Researcher: An exposed phenylalanine juts from a helix on the target, a cell wall galactomannoprotein from Claviceps.

The target sequence is: MKFASPLLVLTAVSGAYSLVVPRDGKDTIEVLNRVQAAIDGLDDAVQDWTTDPTKTLEASNKLIGRLDNGTASVKAGPSMNLFDAVILLEPMATLKMHAQTLVDDMCAKKQKIESQGLCDAVRSQIDEIDTSSKSLVDATISKIPDYVQAIAKFAAQPIMDSIDMAKQAFSEKNCVHHS

The starting minibinder is: SEKMKRYIRERKEGRAVFEEMIDHVKDDKDVENEIGEAIIRVQRENAGSSDREIIRKAFKKMVEKIVPHLPEEKRPKLKKRALNFGEVFREAIR

Folding the sequences together gives this model.
């Protein structure tokens, strides 16, 4: 059976582009850049939020998707050598700064979150982000040389600390509904 | 903030310096192995030190192992800029 549709041709072309194997280390940097952009998109939504949380929830789900897709991409990619791993230090440090900015802006909205009865929804999203972030970190560490994995775990800890601050700030003890 | 944007820009410039240095040794497995052995030794010899201090020493040792492979005229400038990037990174993870 033959299709003469433009859609079939576009699919074949897309398949050809998929055959271009991404560069070592650069695919992981691209994953981190996409995660950073999703963090910033969520931060923009948090800052712009007035009454309807729909856009903030959409941005949160986009971040979770970028983390999960990034994890799959890193797992499917080649192992990195020492030099590939060292280049990741800069985007990781930048990512921490953007993650902390998001956490600070969320905390500034805590009273509004409480007044709208959104504490449970926010906790659920933070837990998903935490789980997906740990998966990406673990996948990335699994791809670097063994002798630097302990160092890499320590270098990733500041990002995890930002998430832990968010979990604490919106815990059942610290985010309480008024009604 | 504008202060945070300058800080991020400086980090990206430091990475570009490091990429330039690495280009001189990236395909040399003997250099990579020598650096790996040096990093392992730093970790072993400094097991009682803080993780930040271990990272500082490991990064410094890596730079020192790369410098002799750079063009002689570039060595002082690239070494200085790479060590500066390492210190800024170490402070950022604290």
């Amino acid at each position: 059976m033959k299709f003469a549709s433009p859609l079939l041709v576009l699919t074949a072309v897309s398949g050809a582009y998929s055959l271009v194997v991404p560069r070592d280390g650069k695919d992981t940097i691209e994953v981190l850049n996409r995660v950073q952009a999703a963090i910033d998109g969520l931060d923009d939504a948090v800052q712009d939020w007035t009454t309807d949380p729909t856009k903030t929830l959409e941005a949160s789900n986009k971040l979770i998707g970028r983390l999960d897709n990034g994890t799959a991409s890193v797992k499917a990619g080649p192992s990195m050598n020492l030099f590939d791993a060292v280049i990741l230090l800069e985007p990781m440090a930048t990512l921490k700064m953007h993650a902390q900015t998001l956490v600070d802006d969320m905390c500034a909205k805590k009273q509004k979150i409480e007044s709208q009865g959104l504490c449970d929804a926010v906790r659920s999203q933070i837990d998903e982000i935490d789980t997906s972030s740990k998966s990406l970190v673990d996948a990335t560490i699994s791809k670097i040389p063994d002798y630097v994995q302990a160092i890499a775990k320590f270098a990733a800890q500041p990002i995890m600390d930002s998430i832990d601050m968010a979990k604490q700030a919106f815990s059942e003890k610290n985010c309480v509904h008024h009604s | 903030s504008e202060k945070m944007k300058r800080y991020i820009r400086e980090r990206k410039e430091g990475r570009a310096v490091f990429e330039e240095m690495i280009d001189h040794v990236k395909d040399d497995k003997d250099v990579e192995n020598e650096i790996g052995e040096a990093i392992i030794r730093v970790q072993r010899e400094n097991a009682g030190s803080s993780d930040r201090e271990i990272i500082r020493k490991a990064f410094k040792k890596m730079v020192e192992k790369i410098v002799p492979h750079l063009p002689e005229e570039k060595r002082p400038k690239l070494k200085k800029r790479a060590l500066n990037f390492g210190e800024v990174f170490r402070e950022a993870i604290r």

How do they meet?

Modeller: That residue, target Phe83, lies against binder Ile22, Val25, Glu32 and Ile35. The binder's first helix also runs past target Ile87, Glu90 and Met97, while its other helices reach Leu82, Tyr147 and Phe154. These structures and all the outcomes are computed predictions, so real binding may differ.

Researcher: Is the binder mutation I66M an upgrade over the start, our first reference?

Modeller: No, it's predicted to be a sideways move. Ile66, in helix 3, only grazes target Phe83. Methionine rests against the ring more fully, but to no evident advantage, so Ile66 stays.

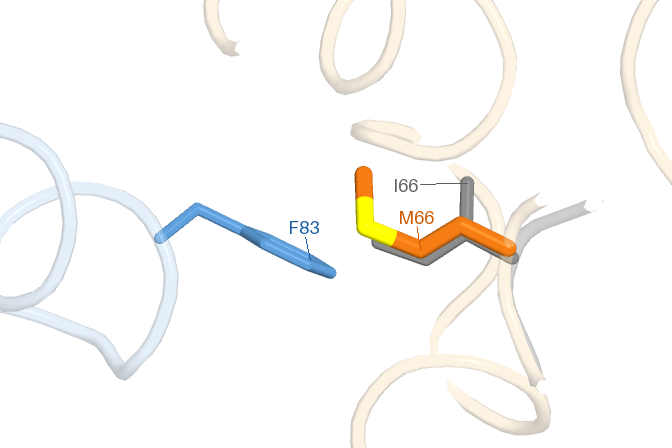
I66M beside target Phe83, with the old side chain gray, the new one orange and the target's residues blue. Only one of the repeated predictions is pictured each time, with dashes for its possible hydrogen bonds; the text goes by what most predictions agree on, which may be fewer bonds.

Researcher: Is I93E likely to gain or lose affinity?

Modeller: It's predicted to lose affinity. Ile93, in helix 4, lies against target Phe154 and Pro158, whereas glutamate finds no lasting contact. A charged group probably suits that nonpolar patch poorly. Ile93 is kept.

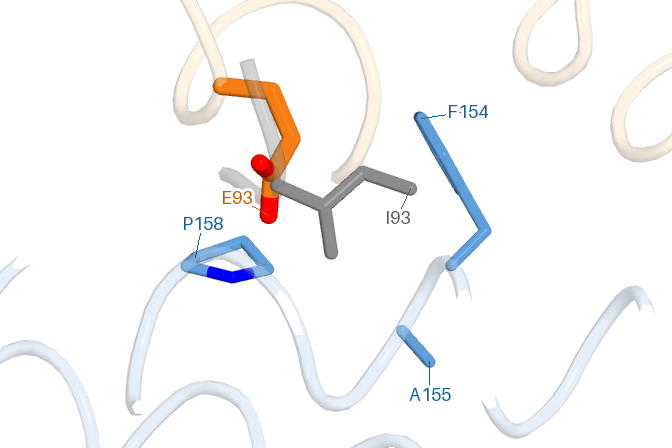
I93E with target Phe154, Ala155 and Pro158.

Researcher: Any binding benefit from K26Y?

Modeller: Yes, a predicted benefit. Lys26, in the loop after helix 1, hardly reaches target Asn81 and Phe83. Tyrosine settles against both, along with Arg23 and Asp84. It hydrogen-bonds to target Asp84 and the backbone of Asp24, and its own backbone bonds to Asn81. Nearby, binder Glu19 gains a salt bridge and a backbone hydrogen bond to target Arg23. A ring with a polar tip plausibly suits this mixed surface. The variant becomes the reference.

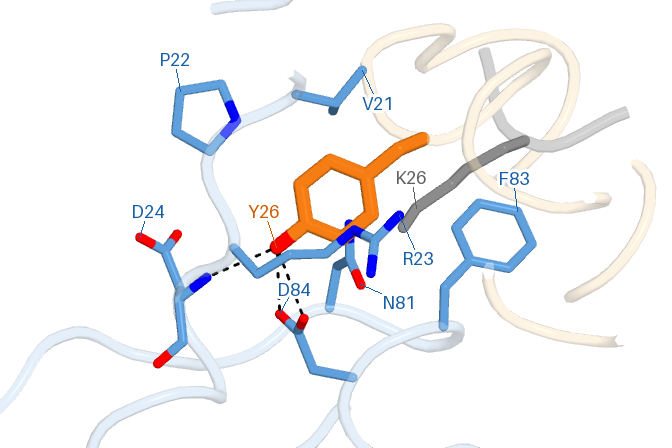
K26Y among target Arg23, Asp24, Asn81, Phe83 and Asp84.

Researcher: Might R94Q be expected to bind more poorly?

Modeller: No, predicted binding is similar. Arg94, the binder's last residue, just brushes target Pro158, and glutamine has no consistent partner, so there seems little to lose. A salt bridge appears between binder Lys12 and target Glu90, but the reference stands.

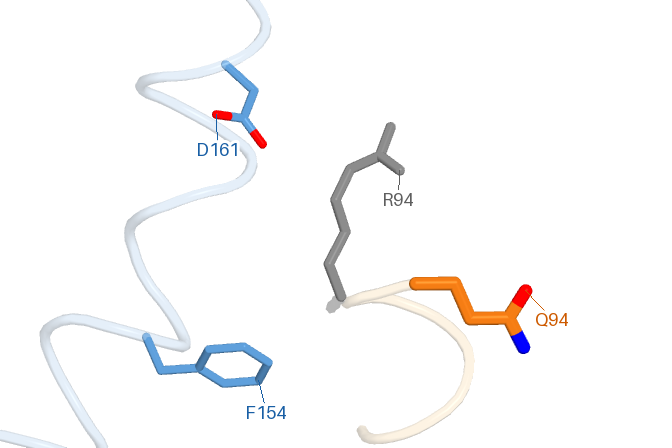
R94Q with target Phe154 and Asp161.

Researcher: Is I22Q an upgrade over the reference?

Modeller: No, it's a large predicted downgrade. Ile22, in helix 1, fits against target Arg23, Phe83 and Ile87, and glutamine keeps only Phe83. Binder Phe18 also loses target Ile87, and binder Glu19 loses its backbone hydrogen bond to Arg23. A polar amide probably cannot replace a branched hydrocarbon in this largely greasy spot. Ile22 stays.

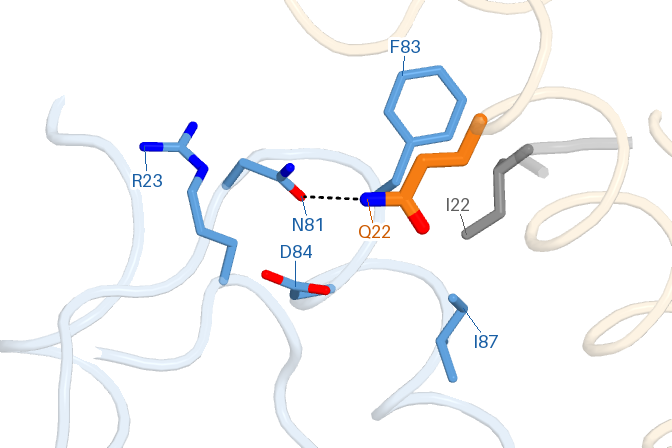
I22Q among target Arg23, Asn81, Phe83, Asp84 and Ile87.

Researcher: Would D28E gain or lose affinity?

Modeller: It's predicted to lose a great deal. Asp28, in a binder loop, has no stable contact with the target, and the variant cannot be placed on the target reliably. The contacts therefore don't explain the loss. Asp28 is retained.

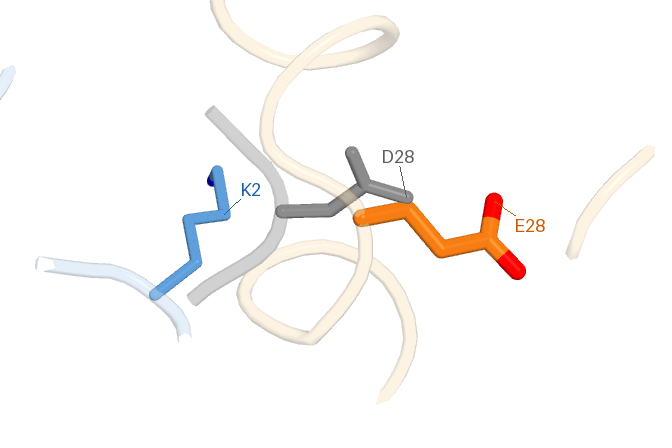
D28E, with the variant laid onto the earlier design's pose and target Lys2 drawn.

Researcher: Does F18L bring any binding benefit?

Modeller: No benefit and no harm are predicted. Phe18, in helix 1, touches target Val86 and Ile87, while leucine holds only Val86. Binder Arg15 also trades target Ile87 for Pro91. A smaller hydrophobe appears adequate here, but the reference keeps Phe18.

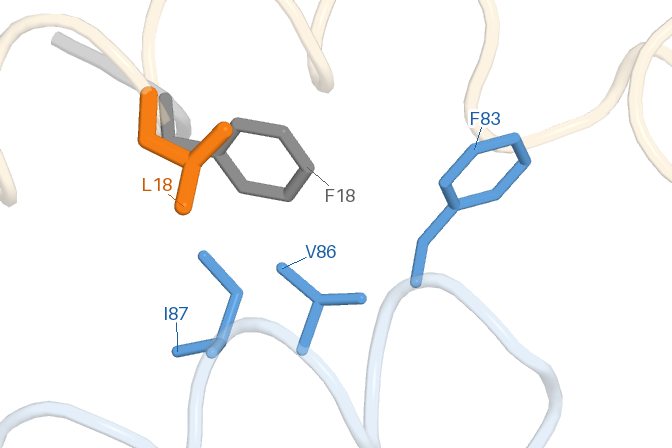
F18L with target Phe83, Val86 and Ile87.

Researcher: Might D51L weaken binding?

Modeller: No, binding is expected to be similar. Aspartate and leucine both lean on target Phe154 from helix 3, and the variant loses the salt bridge from binder Glu19 to target Arg23. Leucine looks the more natural partner for a ring, yet it brings no net gain and isn't adopted.

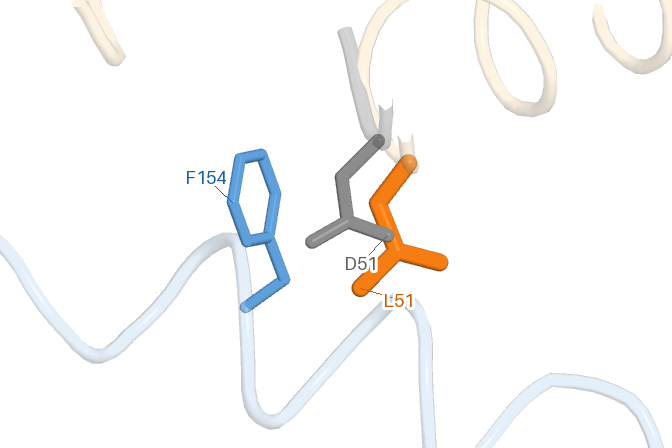
D51L beside target Phe154.

Researcher: Does D27E count as an upgrade?

Modeller: No, the modelled move is sideways. Loop residue Asp27 skims target Val21, and the longer glutamate makes fuller contact. However, binder Glu19 loses its salt bridge to target Arg23, and binder Phe59 leaves target Val86. These changes may cancel, and the reference is unchanged.

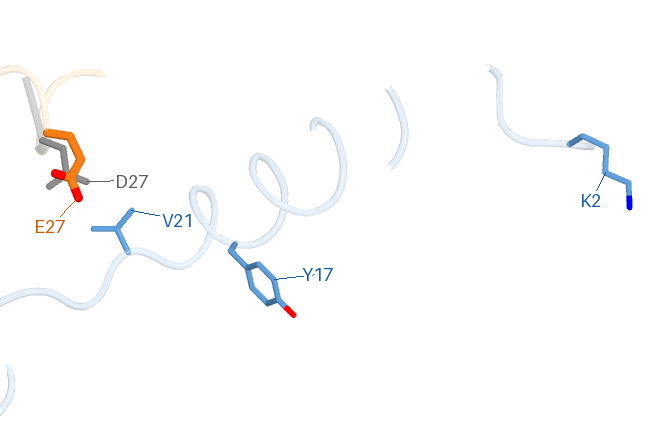
D27E with target Lys2, Tyr17 and Val21.

Researcher: Should R11L gain or lose affinity?

Modeller: It's expected to gain. Both side chains sit against target Ala93 from helix 1, and leucine probably matches that small nonpolar residue better than charged arginine does. Elsewhere, binder Met4 reaches target His98, binder Ala92 meets target Met97, and binder Lys12 forms a salt bridge with target Glu90. The gain comes even though binder Glu19 loses its bonds to target Arg23 and binder Phe18 loses target Ile87. The reference now carries K26Y/R11L.

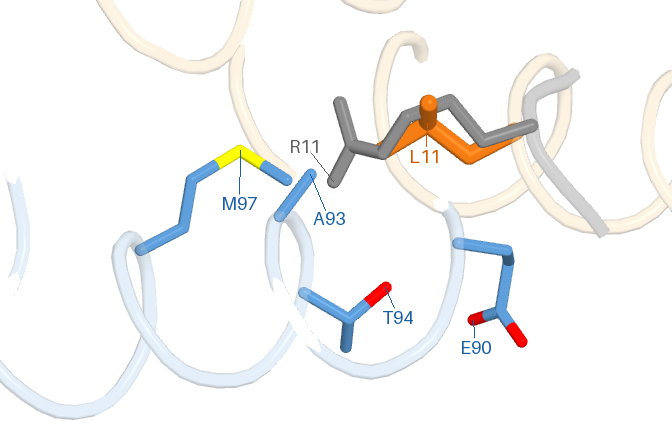
R11L among target Glu90, Ala93, Thr94 and Met97.

Researcher: Any benefit to binding from D23A?

Modeller: Neither benefit nor harm is predicted. Asp23, in helix 1, forms a salt bridge with target Arg23, whereas alanine touches target Tyr17. Binder Ile22 also loses Arg23, and binder Tyr26 its hydrogen bond to the target's Asp24 backbone. Those links seem dispensable, or else the new contact offsets them. Asp23 remains.

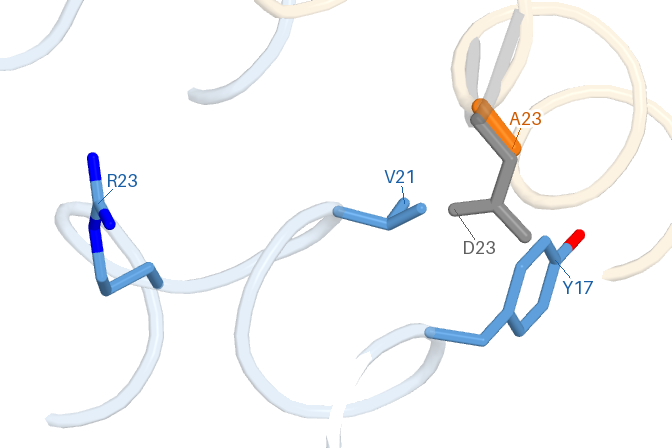
D23A with target Tyr17, Val21 and Arg23.

Researcher: Could I40K bind more poorly?

Modeller: No, computed binding is much the same. Either side chain rests on target Tyr147 from helix 2, lysine perhaps using its hydrocarbon stem. Binder Gln43 slips off target Ile151, and binder Ala92 off target Met97, at no clear cost. The mutation isn't carried forward.

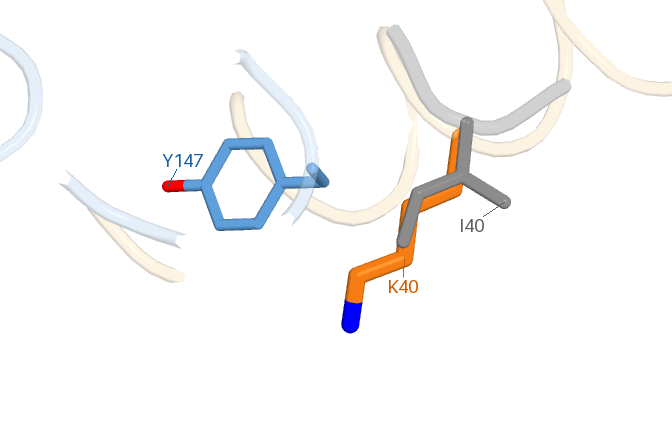
I40K beside target Tyr147.

Researcher: Is M4I an upgrade for binding?

Modeller: No, this trial is a predicted sideways step. Met4, early in helix 1, spans target Met97 and His98. Isoleucine keeps only Met97, which suggests the histidine contact adds little. Met4 stays.

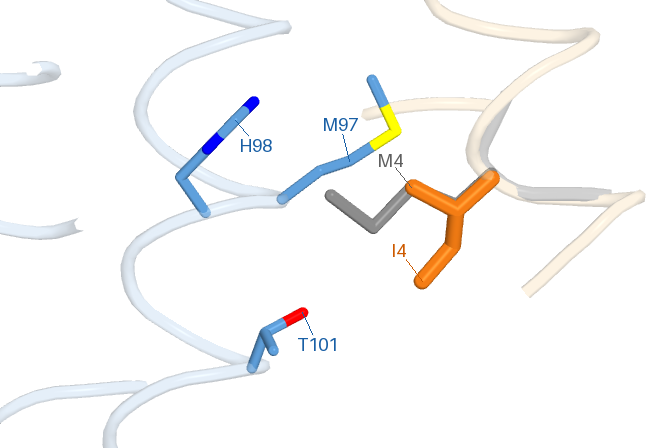
M4I with target Met97, His98 and Thr101.

Researcher: Is affinity likely to rise or fall with G36E?

Modeller: Likely neither, as predicted affinity holds. Gly36, in helix 2, scarcely meets target Tyr147, and glutamate lies against it. Meanwhile binder Glu32 loses target Leu82, including its hydrogen bond to that residue's backbone, possibly an even trade. The reference keeps Gly36.

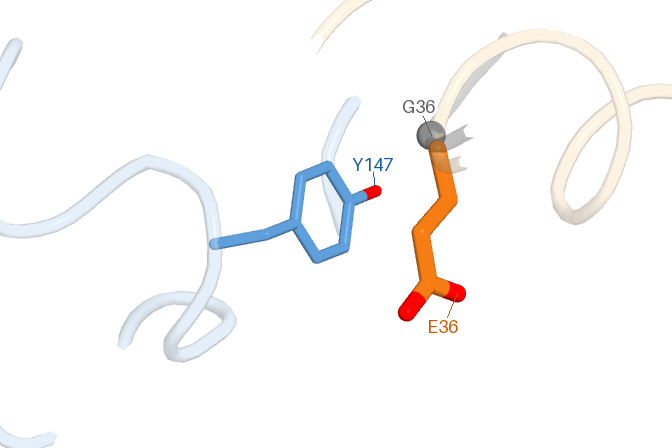
G36E beside target Tyr147.

Researcher: Is there any binding benefit from M62L?

Modeller: None is predicted, nor any harm. Met62, in helix 3, contacts target Val86, and leucine keeps that while adding Leu82. Either hydrophobe seems to serve, so Met62 stays.

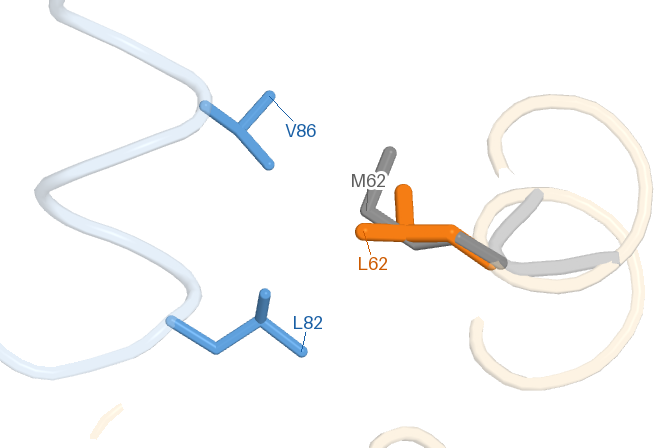
M62L with target Leu82 and Val86.

Researcher: Which design ranks best overall?

Modeller: K26Y/R11L, which is predicted to bind far better than the start and has a confidently modelled interface. Its sequence is: SEKMKRYIRELKEGRAVFEEMIDHVYDDKDVENEIGEAIIRVQRENAGSSDREIIRKAFKKMVEKIVPHLPEEKRPKLKKRALNFGEVFREAIR

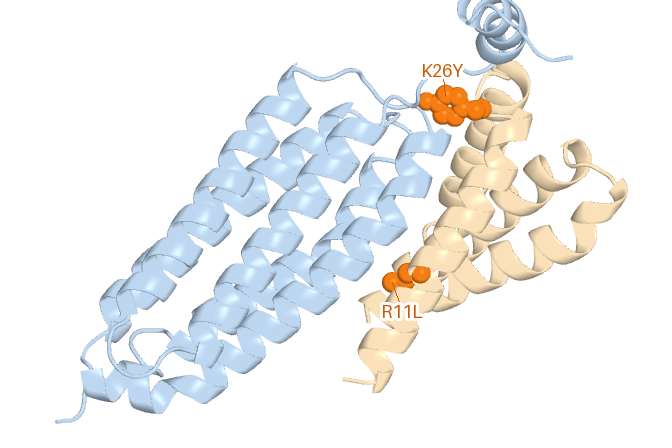
The whole final complex, with the target pale blue, the binder pale orange and the K26Y/R11L side chains as orange spheres.

Researcher: What does this target want from a binder?

Modeller: The predictions favor nonpolar contact with hydrogen bonds at its rim. Around target Phe83, that means a hydrophobe like isoleucine at binder position 22, and tyrosine at 26 to reach target Asp84 as well. Farther along, they favor leucine over arginine at binder position 11, facing target Ala93, and isoleucine at 93, against target Pro158. Binder Lys12 and Arg15 pair with target Glu90, though no trial tests them directly.

They argue against glutamine at binder position 22, glutamate at 93 and, for unclear reasons, glutamate at 28. Binder positions 4, 18, 62 and 66 each tolerate the other hydrophobe tried, while fuller contact at 27, 36, 62 or 66 brings no predicted gain. Matching a side chain's chemistry to the surface it faces appears to count for more than simply touching more of the target.